The target is a pyridoxamine 5'-phosphate oxidase N-terminal domain-containing protein.

Target sequence: MNYEEALPFLRKNHKGVVSTTRPDGSTHSSIVVCGIYREKPTFVSVYPKSQKIENLRRNPNCTLVSVTGDWRNYAVVEGTVLMTDYDSFDNESMRIKLREAYMSCSDTPHPNWEEYDKAMVQQKAVIVSIDPRRVYGLLR

Starting nanobody, numbered sequentially along the chain: QVQLVESGGGLVQPGGRLRLSCAASGFTSIIEFVQWYRQSPGTERELVAAIEIGDGRADYGDSVKGRFTISRDNAKTTVYLEMNSLKPEDTATYYCSALSQFNMYWGRGTQVTVSS

This is the structural model for those sequences.
Amino acid sequence: MNYEEALPFLRKNHKGVVSTTRPDGSTHSSIVVCGIYREKPTFVSVYPKSQKIENLRRNPNCTLVSVTGDWRNYAVVEGTVLMTDYDSFDNESMRIKLREAYMSCSDTPHPNWEEYDKAMVQQKAVIVSIDPRRVYGLLR
Amino acid sequence: QVQLVESGGGLVQPGGRLRLSCAASGFTSIIEFVQWYRQSPGTERELVAAIEIGDGRADYGDSVKGRFTISRDNAKTTVYLEMNSLKPEDTATYYCSALSQFNMYWGRGTQVTVSS
């Protein structure tokens, strides 16, 4: 399976598990809401001091497992992350990007974009995109 | 309906202690983080403490480090803020906040007053 074959599934399935590497080399895993933003597997972290973000800043290697609730279909993406954050972009640029990322990871618009924008600035949210290196899984 | 209900606020003397509780109900998605904020009249909301629900990692604002402790009881969906060595400058409305997916939910707040 290559990325192009997995892309339609990754675009529509928003439930994933992200695995990152702790300083001691062990694996940390967490649930994420994911999608495809600017052609890359993407999730948003709403707390930049979360374990997964701290791990990824130290070691950008990441594994995303996107799996359906019935356990019948899954895709795994291994790669390195690119972070889009308030350290790199101003608030207005991030507001646009974070709304776009939301729409890429959700099937419906946010019910109140003004509240969303305020929360993302307050939380210093981070958009995490994966540059795919290896893709595998089972899509039926 | 999604609800966050704070309790445990009140009037206390300087040097005293209080324990705030935040009970979450009605959530259909995983709660990733719970945070405590506070706000005094004429100021912006200040992050007091945060806890990552899955692994229990906690973080604190500089003004409360060593005096406040955030903890969780995941079995009962309750988060606590233990406040020790309270000072008049800790007087504020304290808000519980939950982060679930892309959404931020707020409780209505509980008043803490530290009277000299």
């Amino acid at each position: 399976m290559n990325y192009e074959e997995a892309l339609p599934f990754l675009r529509k399935n928003h439930k994933g598990v992200v695995s990152t590497t702790r300083p001691d080399g062990s694996t940390h895993s967490s649930i994420v809401v994911c999608g495809i933003y600017r052609e890359k597997p993407t999730f948003v972290s709403v707390y930049p001091k979360s374990q997964k973000i701290e791990n990824l800043r130290r070691n950008p290697n990441c594994t995303l497992v996107s799996v359906t609730g019935d356990w019948r279909n899954y895709a795994v993406v291994e790669g390195t992350v690119l972070m889009t954050d308030y350290d790199s972009f101003d608030n207005e640029s991030m507001r646009i990007k974070l709304r776009e990322a939301y729409m890429s990871c959700s099937d419906t618009p946010h019910p109140n974009w003004e509240e969303y924008d305020k929360a993302m600035v307050q939380q210093k949210a981070v958009i995490v995109s994966i540059d795919p290196r290896r893709v595998y899984g089972l899509l039926r | 309906q999604v609800q966050l209900v704070e309790s445990g606020g009140g009037l206390v003397q300087p040097g005293g202690r209080l324990r705030l509780s935040c009970a979450a109900s009605g959530f259909t998605s995983i709660i990733e983080f719970v945070q405590w904020y506070r706000q005094s009249p004429g100021t912006e909301r200040e992050l007091v403490a945060a806890i990552e629900i899955g692994d229990g990692r906690a973080d604190y604002g500089d003004s409360v480090k060593g005096r406040f402790t955030i903890s969780r009881d995941n079995a009962k969906t309750t988060v606590y803020l233990e406040m020790n060595s309270l000072k008049p400058e800790d007087t504020a409305t304290y808000y519980c906040s939950a982060l679930s997916q892309f959404n931020m939910y707020w409780g209505r707040g509980t008043q803490v007053t530290v009277s000299s």

All structures and binding changes here are computed predictions, not experimental observations.

Is D55→H + F102→K predicted to raise affinity? The binder's D55, in CDR2, only grazes target H28 and Q51, while its F102, in CDR3, nestles against target V33, V44, Y102 and C105.

No, predicted affinity falls, and the starting nanobody remains the current lead. The variant cannot be placed reliably on the target. A charged lysine probably suits that nonpolar patch poorly, though either swap could be responsible.

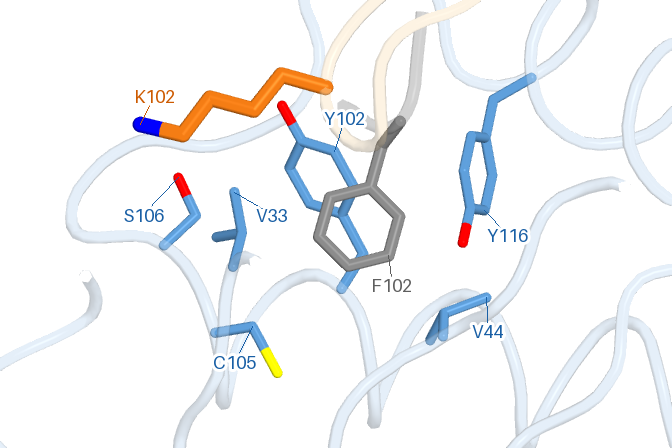
F102→K, with the old side chain gray, the new one orange, and target residues including V33, V44, Y102 and C105 blue. Only one of the repeated predictions is pictured each time, with dashes for its possible hydrogen bonds; a bond that most other predictions lack is treated as absent in the text.

How does modelled binding shift, if at all, with D59→E + M104→Y? In CDR2, D59 hydrogen-bonds to target Y47 and forms a salt bridge with target K49. In CDR3, M104 rests on the target's helical A119 and Q123.

It shifts downward in the prediction, and the pose is uncertain. Both replacements need more room, which may spoil the fit even though glutamate keeps the negative charge.

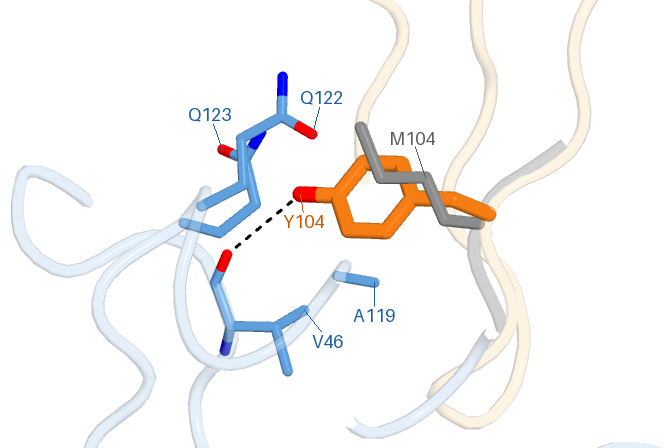
M104→Y beside target V46, A119, Q122 and Q123.

Would an A50→K + D55→S design be expected to lose grip? Both sit in CDR2, where A50 lies against target Y47 and D55 brushes target H28 and Q51.

Yes, its predicted grip loosens sharply, and no dependable pose emerges. A long, charged lysine may not fit where a methyl group met the tyrosine ring, but its effect cannot be separated from the serine's.

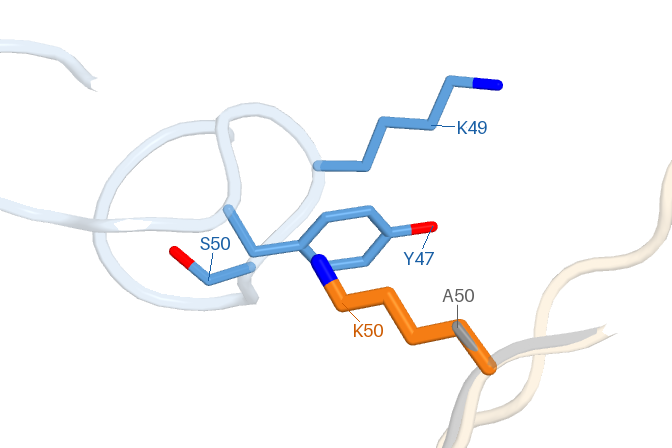
A50→K, laid onto the earlier design's pose, near target Y47, K49 and S50.

Relative to the current lead, is M104→R modelled as tighter or looser? The binder's methionine leans on target A119 and Q123.

Looser, by prediction. Arginine touches and hydrogen-bonds to target Q123, but contact with target A119 goes, as do the hydrogen bonds from binder Q35 and Y37 to that same glutamine. The charged group seems to disturb more than it adds at this helix.

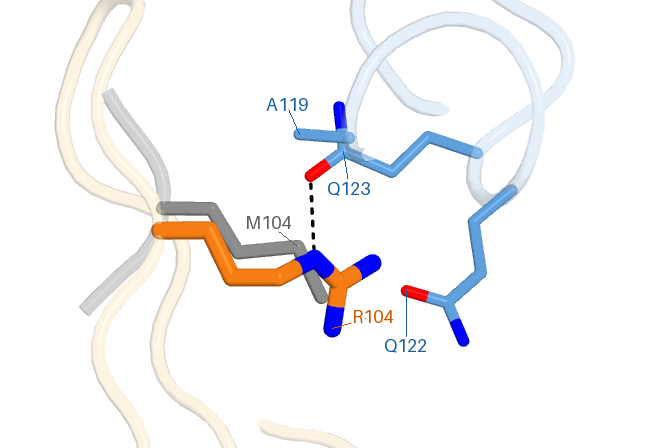
M104→R beside target A119, Q122 and Q123.

Is D59→Y + L99→Y worth making? Binder D59 pairs with target Y47 and K49, and L99, in CDR3, contacts target V46 and Q123.

Probably not, since binding is predicted to fall. Binder Y59 lies against target K49 and hydrogen-bonds to it, while binder Y99 meets target V46 and M120. Nearby contacts rearrange, and binder E52 loses its hydrogen bond to the target's Q51 backbone. The added rings may not repay the loss of that bond and the salt bridge.

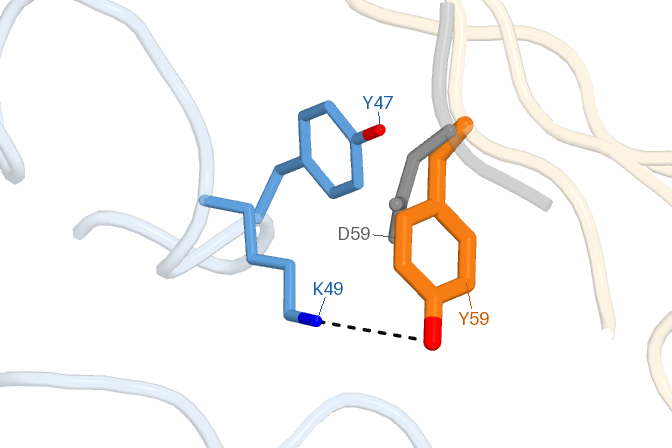
D59→Y with target Y47 and K49.

Does F33→Q + L99→Y bring a computed gain in affinity? F33, in CDR1, sits against target Y47 and S50, and binder L99 against target V46 and Q123.

No, computed affinity drops, so the starting nanobody still leads. Without a trustworthy pose, contacts cannot explain the result. Tyrosine at binder position 99 has again accompanied a loss, though never as a lone swap.

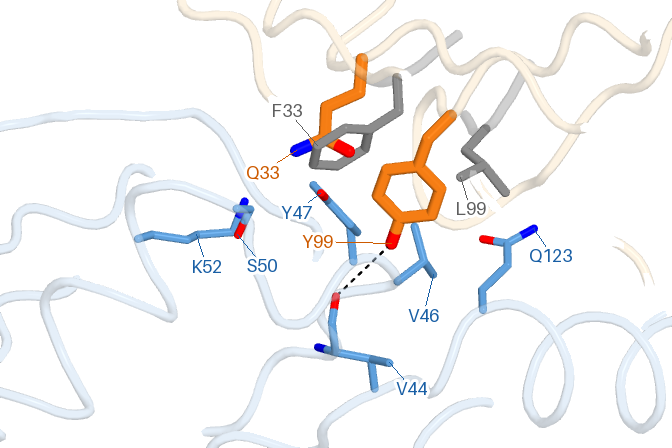
F33→Q + L99→Y among target residues including V46, Y47, S50 and Q123.

Which way, if any, does L99→P move predicted binding? This CDR3 leucine touches target V46 and Q123.

Predicted binding moves upward, and this design becomes the current lead. Proline keeps both contacts. Binder E32 gains a salt bridge with target K52, and binder F102 gains a backbone hydrogen bond to target H110 while leaving target V44. The benefit may come from reduced bulk or an altered loop shape that lets other residues settle.

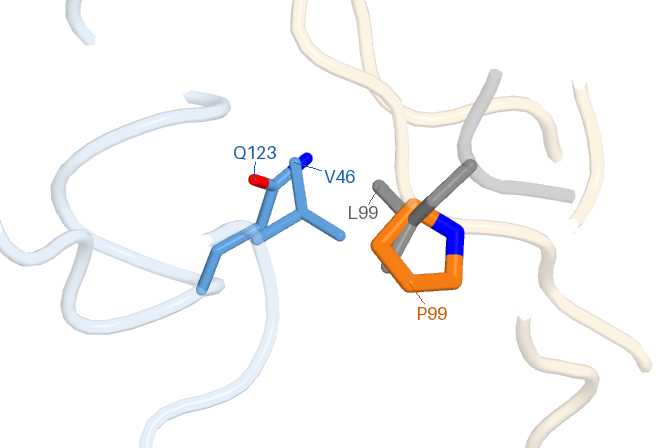
L99→P beside target V46 and Q123.

If F33→H + P99→F were made, would its modelled grip weaken? Binder F33 now contacts target V46, Y47 and S50, and binder P99 meets target V46 and Q123.

Yes, a weaker grip is predicted. Histidine retains only target Y47, phenylalanine only target V46, and the salt bridge from binder E32 to target K52 disappears. A large ring at 99 plausibly undoes what proline allowed, although histidine may share the blame.

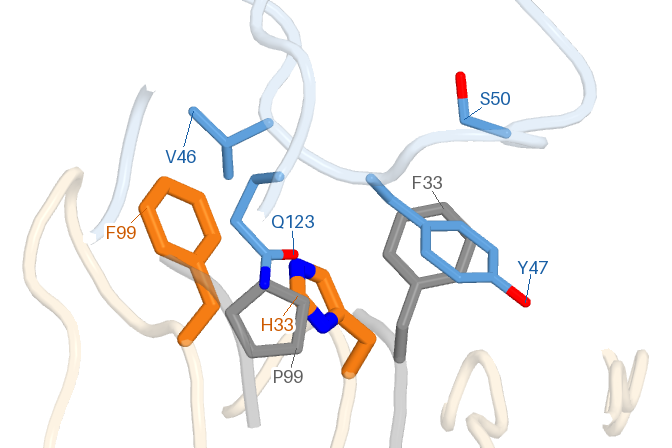
F33→H + P99→F with target V46, Y47, S50 and Q123.

Is F33→L + E52→Q expected to bind more tightly or more loosely than the current lead? Binder F33 lies along target V46, Y47 and S50, while E52, in CDR2, hydrogen-bonds to the target's Q51 backbone.

Far more loosely, the prediction says. Both new residues contact only target Y47, and the backbone bond is gone. Binder A50 also leaves that tyrosine, and binder D59 loses its salt bridge with target K49. This suggests that CDR2's hold on the target loop is broadly disturbed.

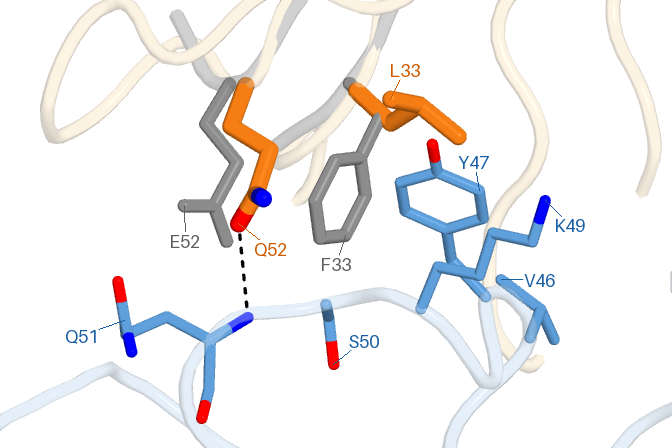
F33→L + E52→Q near target V46, Y47, K49, S50 and Q51.

Would P99→G + M104→L be worthwhile? In CDR3, P99 touches target V46 and Q123, and M104 touches target A119, Q122 and Q123.

Probably, yes. A gain in binding is predicted, and both swaps enter the current lead. Glycine makes no lasting target contact, while leucine stays on target A119 and Q123. Binder E52 gains contact with target Y47 and binder F102 regains target V44, although some hydrogen bonds are lost. Glycine may free the loop while leucine supplies a compact nonpolar surface, but neither was tried alone.

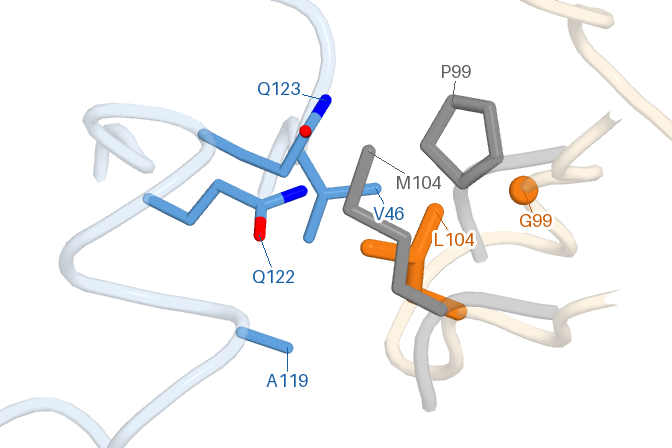
P99→G + M104→L with target V46, A119, Q122 and Q123.

Does I30→L + S100→D improve predicted affinity? I30, in CDR1, rests on target I31, and S100, in CDR3, has no consistent target partner.

Yes, predicted affinity improves, and both swaps are carried forward. Leucine merely skims target I31, and aspartate skims target V46. However, binder Q101 now hydrogen-bonds to the backbone of target V33 and V44, so the benefit may be indirect, through the positioning of CDR3.

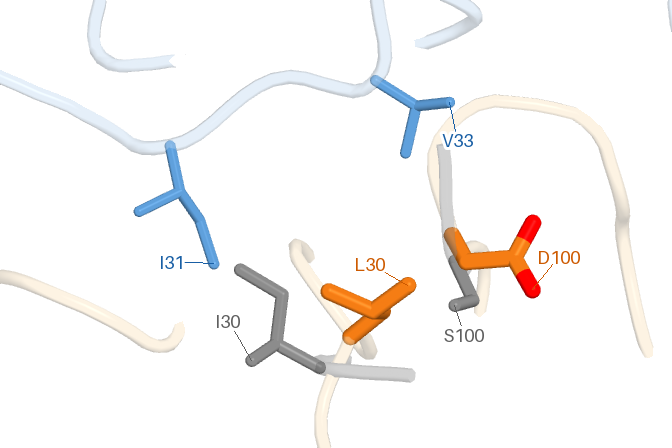
I30→L + S100→D with target I31 and V33.

What happens to computed binding with L30→Y? This CDR1 leucine has only glancing contact with target I31.

Computed binding hardly shifts, and the current lead keeps leucine. Tyrosine settles more fully against target I31, so extra contact there appears to be worth little.

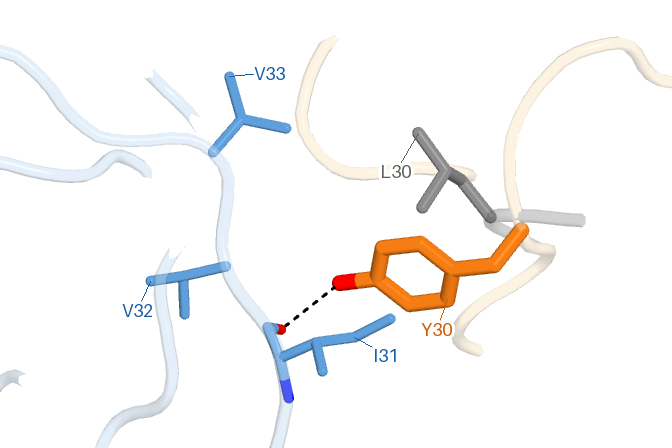
L30→Y beside target I31, V32 and V33.

Would F33→V + Q101→M be predicted to loosen the binder's grip? Binder F33 contacts target V46 and Y47. Binder Q101, in CDR3, touches target V32 and V33 and hydrogen-bonds to the backbone of target V33 and V44.

No, the predicted grip tightens, making this the current lead. Methionine gives up those bonds and lies against target V33, V44 and C105, a nonpolar patch that should suit it. The new valine keeps target Y47, and its smaller size may make room for binder E32, which gains hydrogen bonds to target S45 and the V46 backbone. Binder Q35 and Y37 lose hydrogen bonds to the target helix. Either swap, or both, could account for the gain.

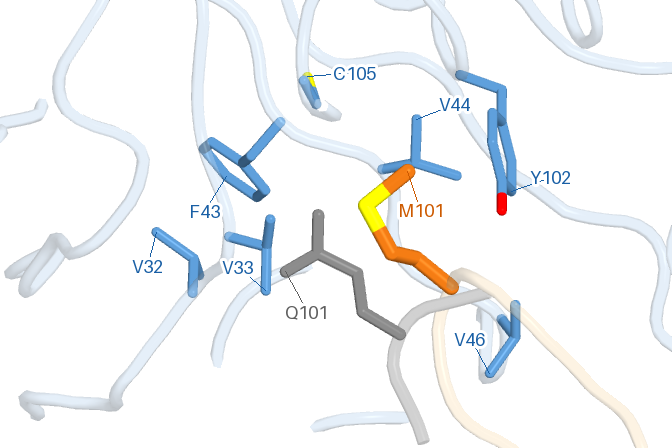
Q101→M among target residues including V33, V44, Y102 and C105.

Against the current lead, does D100→S come out tighter or looser in the prediction? The CDR3 aspartate only brushes target V46 and M120.

Neither, as predicted affinity is about level, and aspartate stays. Serine also makes little contact. Binder M101 trades target C105 for Y102, binder L104 reaches target Q122, and binder N103 loses its hydrogen bond to target H110. A negative charge at 100 seems unnecessary in this design.

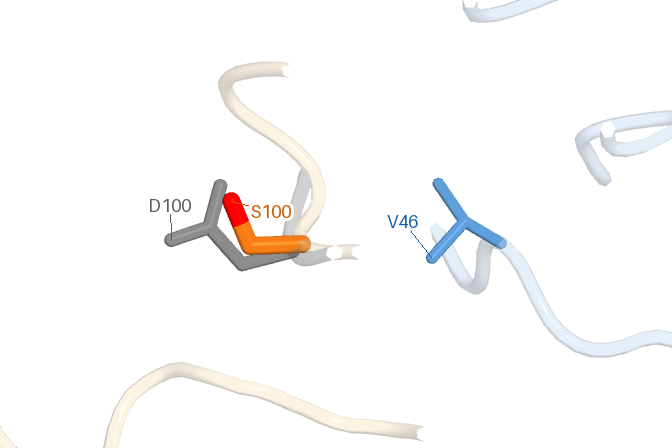
D100→S beside target V46.

Is there a case for E52→R? This CDR2 glutamate lies against target Y47 and S50 and hydrogen-bonds to the target's Q51 backbone.

Probably not, as binding is predicted to fall steeply. Arginine touches target S50 and Q51 and forms a salt bridge with target E54, but the backbone bond vanishes. Binder R57 loses its bond to the target's K49 backbone, and binder E32 no longer presses on target V46 and Y47. The longer, oppositely charged side chain apparently disrupts a network worth more than the new salt bridge.

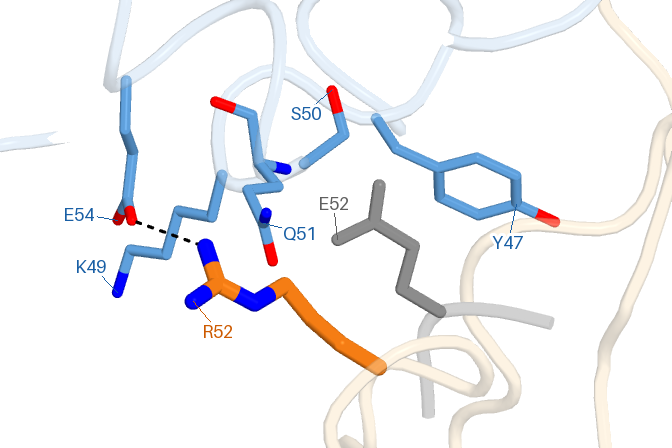
E52→R with target Y47, K49, S50, Q51 and E54.

Is higher affinity expected from E52→N + N103→G? Binder E52 contacts target Y47, S50 and the Q51 backbone, and N103, in CDR3, hydrogen-bonds to target H110.

No, expected affinity is lower. Asparagine keeps only target Y47, and glycine just grazes target A119, M120 and Q123. Binder D55 takes over the bond to the target's Q51 backbone, which may cushion the change. The shorter, neutral residue at 52 and the missing bond to target H110 could each contribute to the loss.

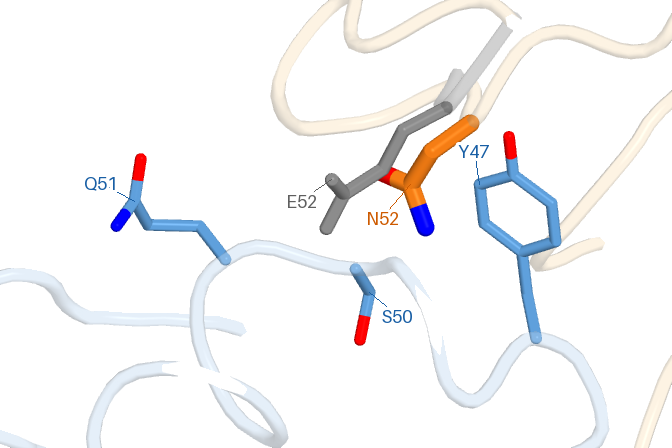
E52→N near target Y47, S50 and Q51.

Does L30→I shift modelled binding either way? In the current lead, this CDR1 leucine rests against target V33.

Modelled binding stays about the same, and leucine is retained. Isoleucine meets the same target valine, and binder F102 adds contact with target S106. These similar nonpolar side chains look interchangeable here.

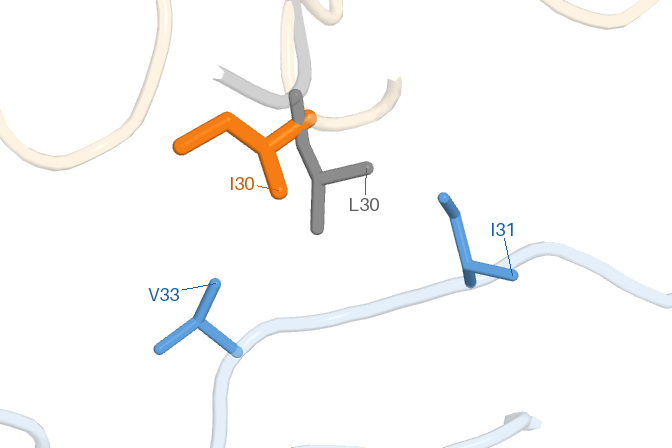
L30→I beside target I31 and V33.

The best design overall carries I30→L + F33→V + L99→G + S100→D + Q101→M + M104→L. It is predicted to bind far better than the starting nanobody, and its interface is modelled with confidence.

Final sequence: QVQLVESGGGLVQPGGRLRLSCAASGFTSLIEVVQWYRQSPGTERELVAAIEIGDGRADYGDSVKGRFTISRDNAKTTVYLEMNSLKPEDTATYYCSAGDMFNLYWGRGTQVTVSS

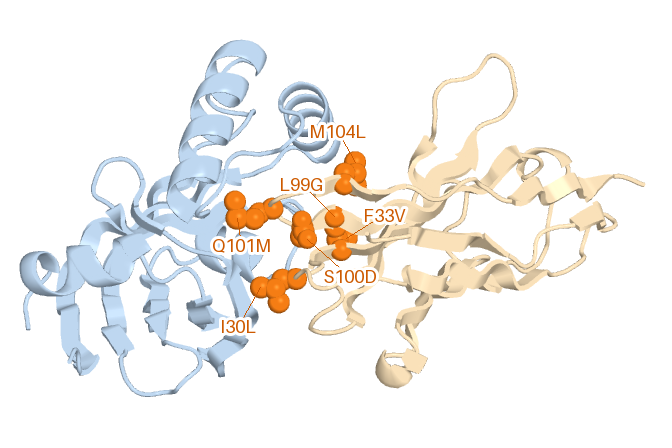
The final complex, with the target pale blue, the binder pale orange and the side chains that differ from the start as orange spheres.

The predictions favor a binder that covers the target's V33, V44, Y102 and C105 patch with nonpolar CDR3 side chains, here M101 and F102, while binder N103 hydrogen-bonds to target H110. At binder position 104, they favor an aliphatic side chain against target A119 and Q123. Proline or glycine appears at binder position 99 in the improved designs, and valine serves at binder position 33, at least alongside M101. Binder positions 30 and 100 tolerate the alternatives tried.

Along the target's stretch from S45 to E54, the predictions favor a polar network. Binder E32 and D59 offer acidic groups to target K52 and K49 respectively, binder E52 bonds to the target's Q51 backbone, and binder R57 pairs with target E54, with the binder's small A50 tucked against target Y47.

The clearest swaps to avoid are arginine at binder position 52 or 104, each of which lowers predicted binding on its own. Lysine at 50 or 102, aromatic rings at 99, neutral amides at 52 and replacements for D59 also look unfavorable in the binder, though that evidence comes only from paired swaps.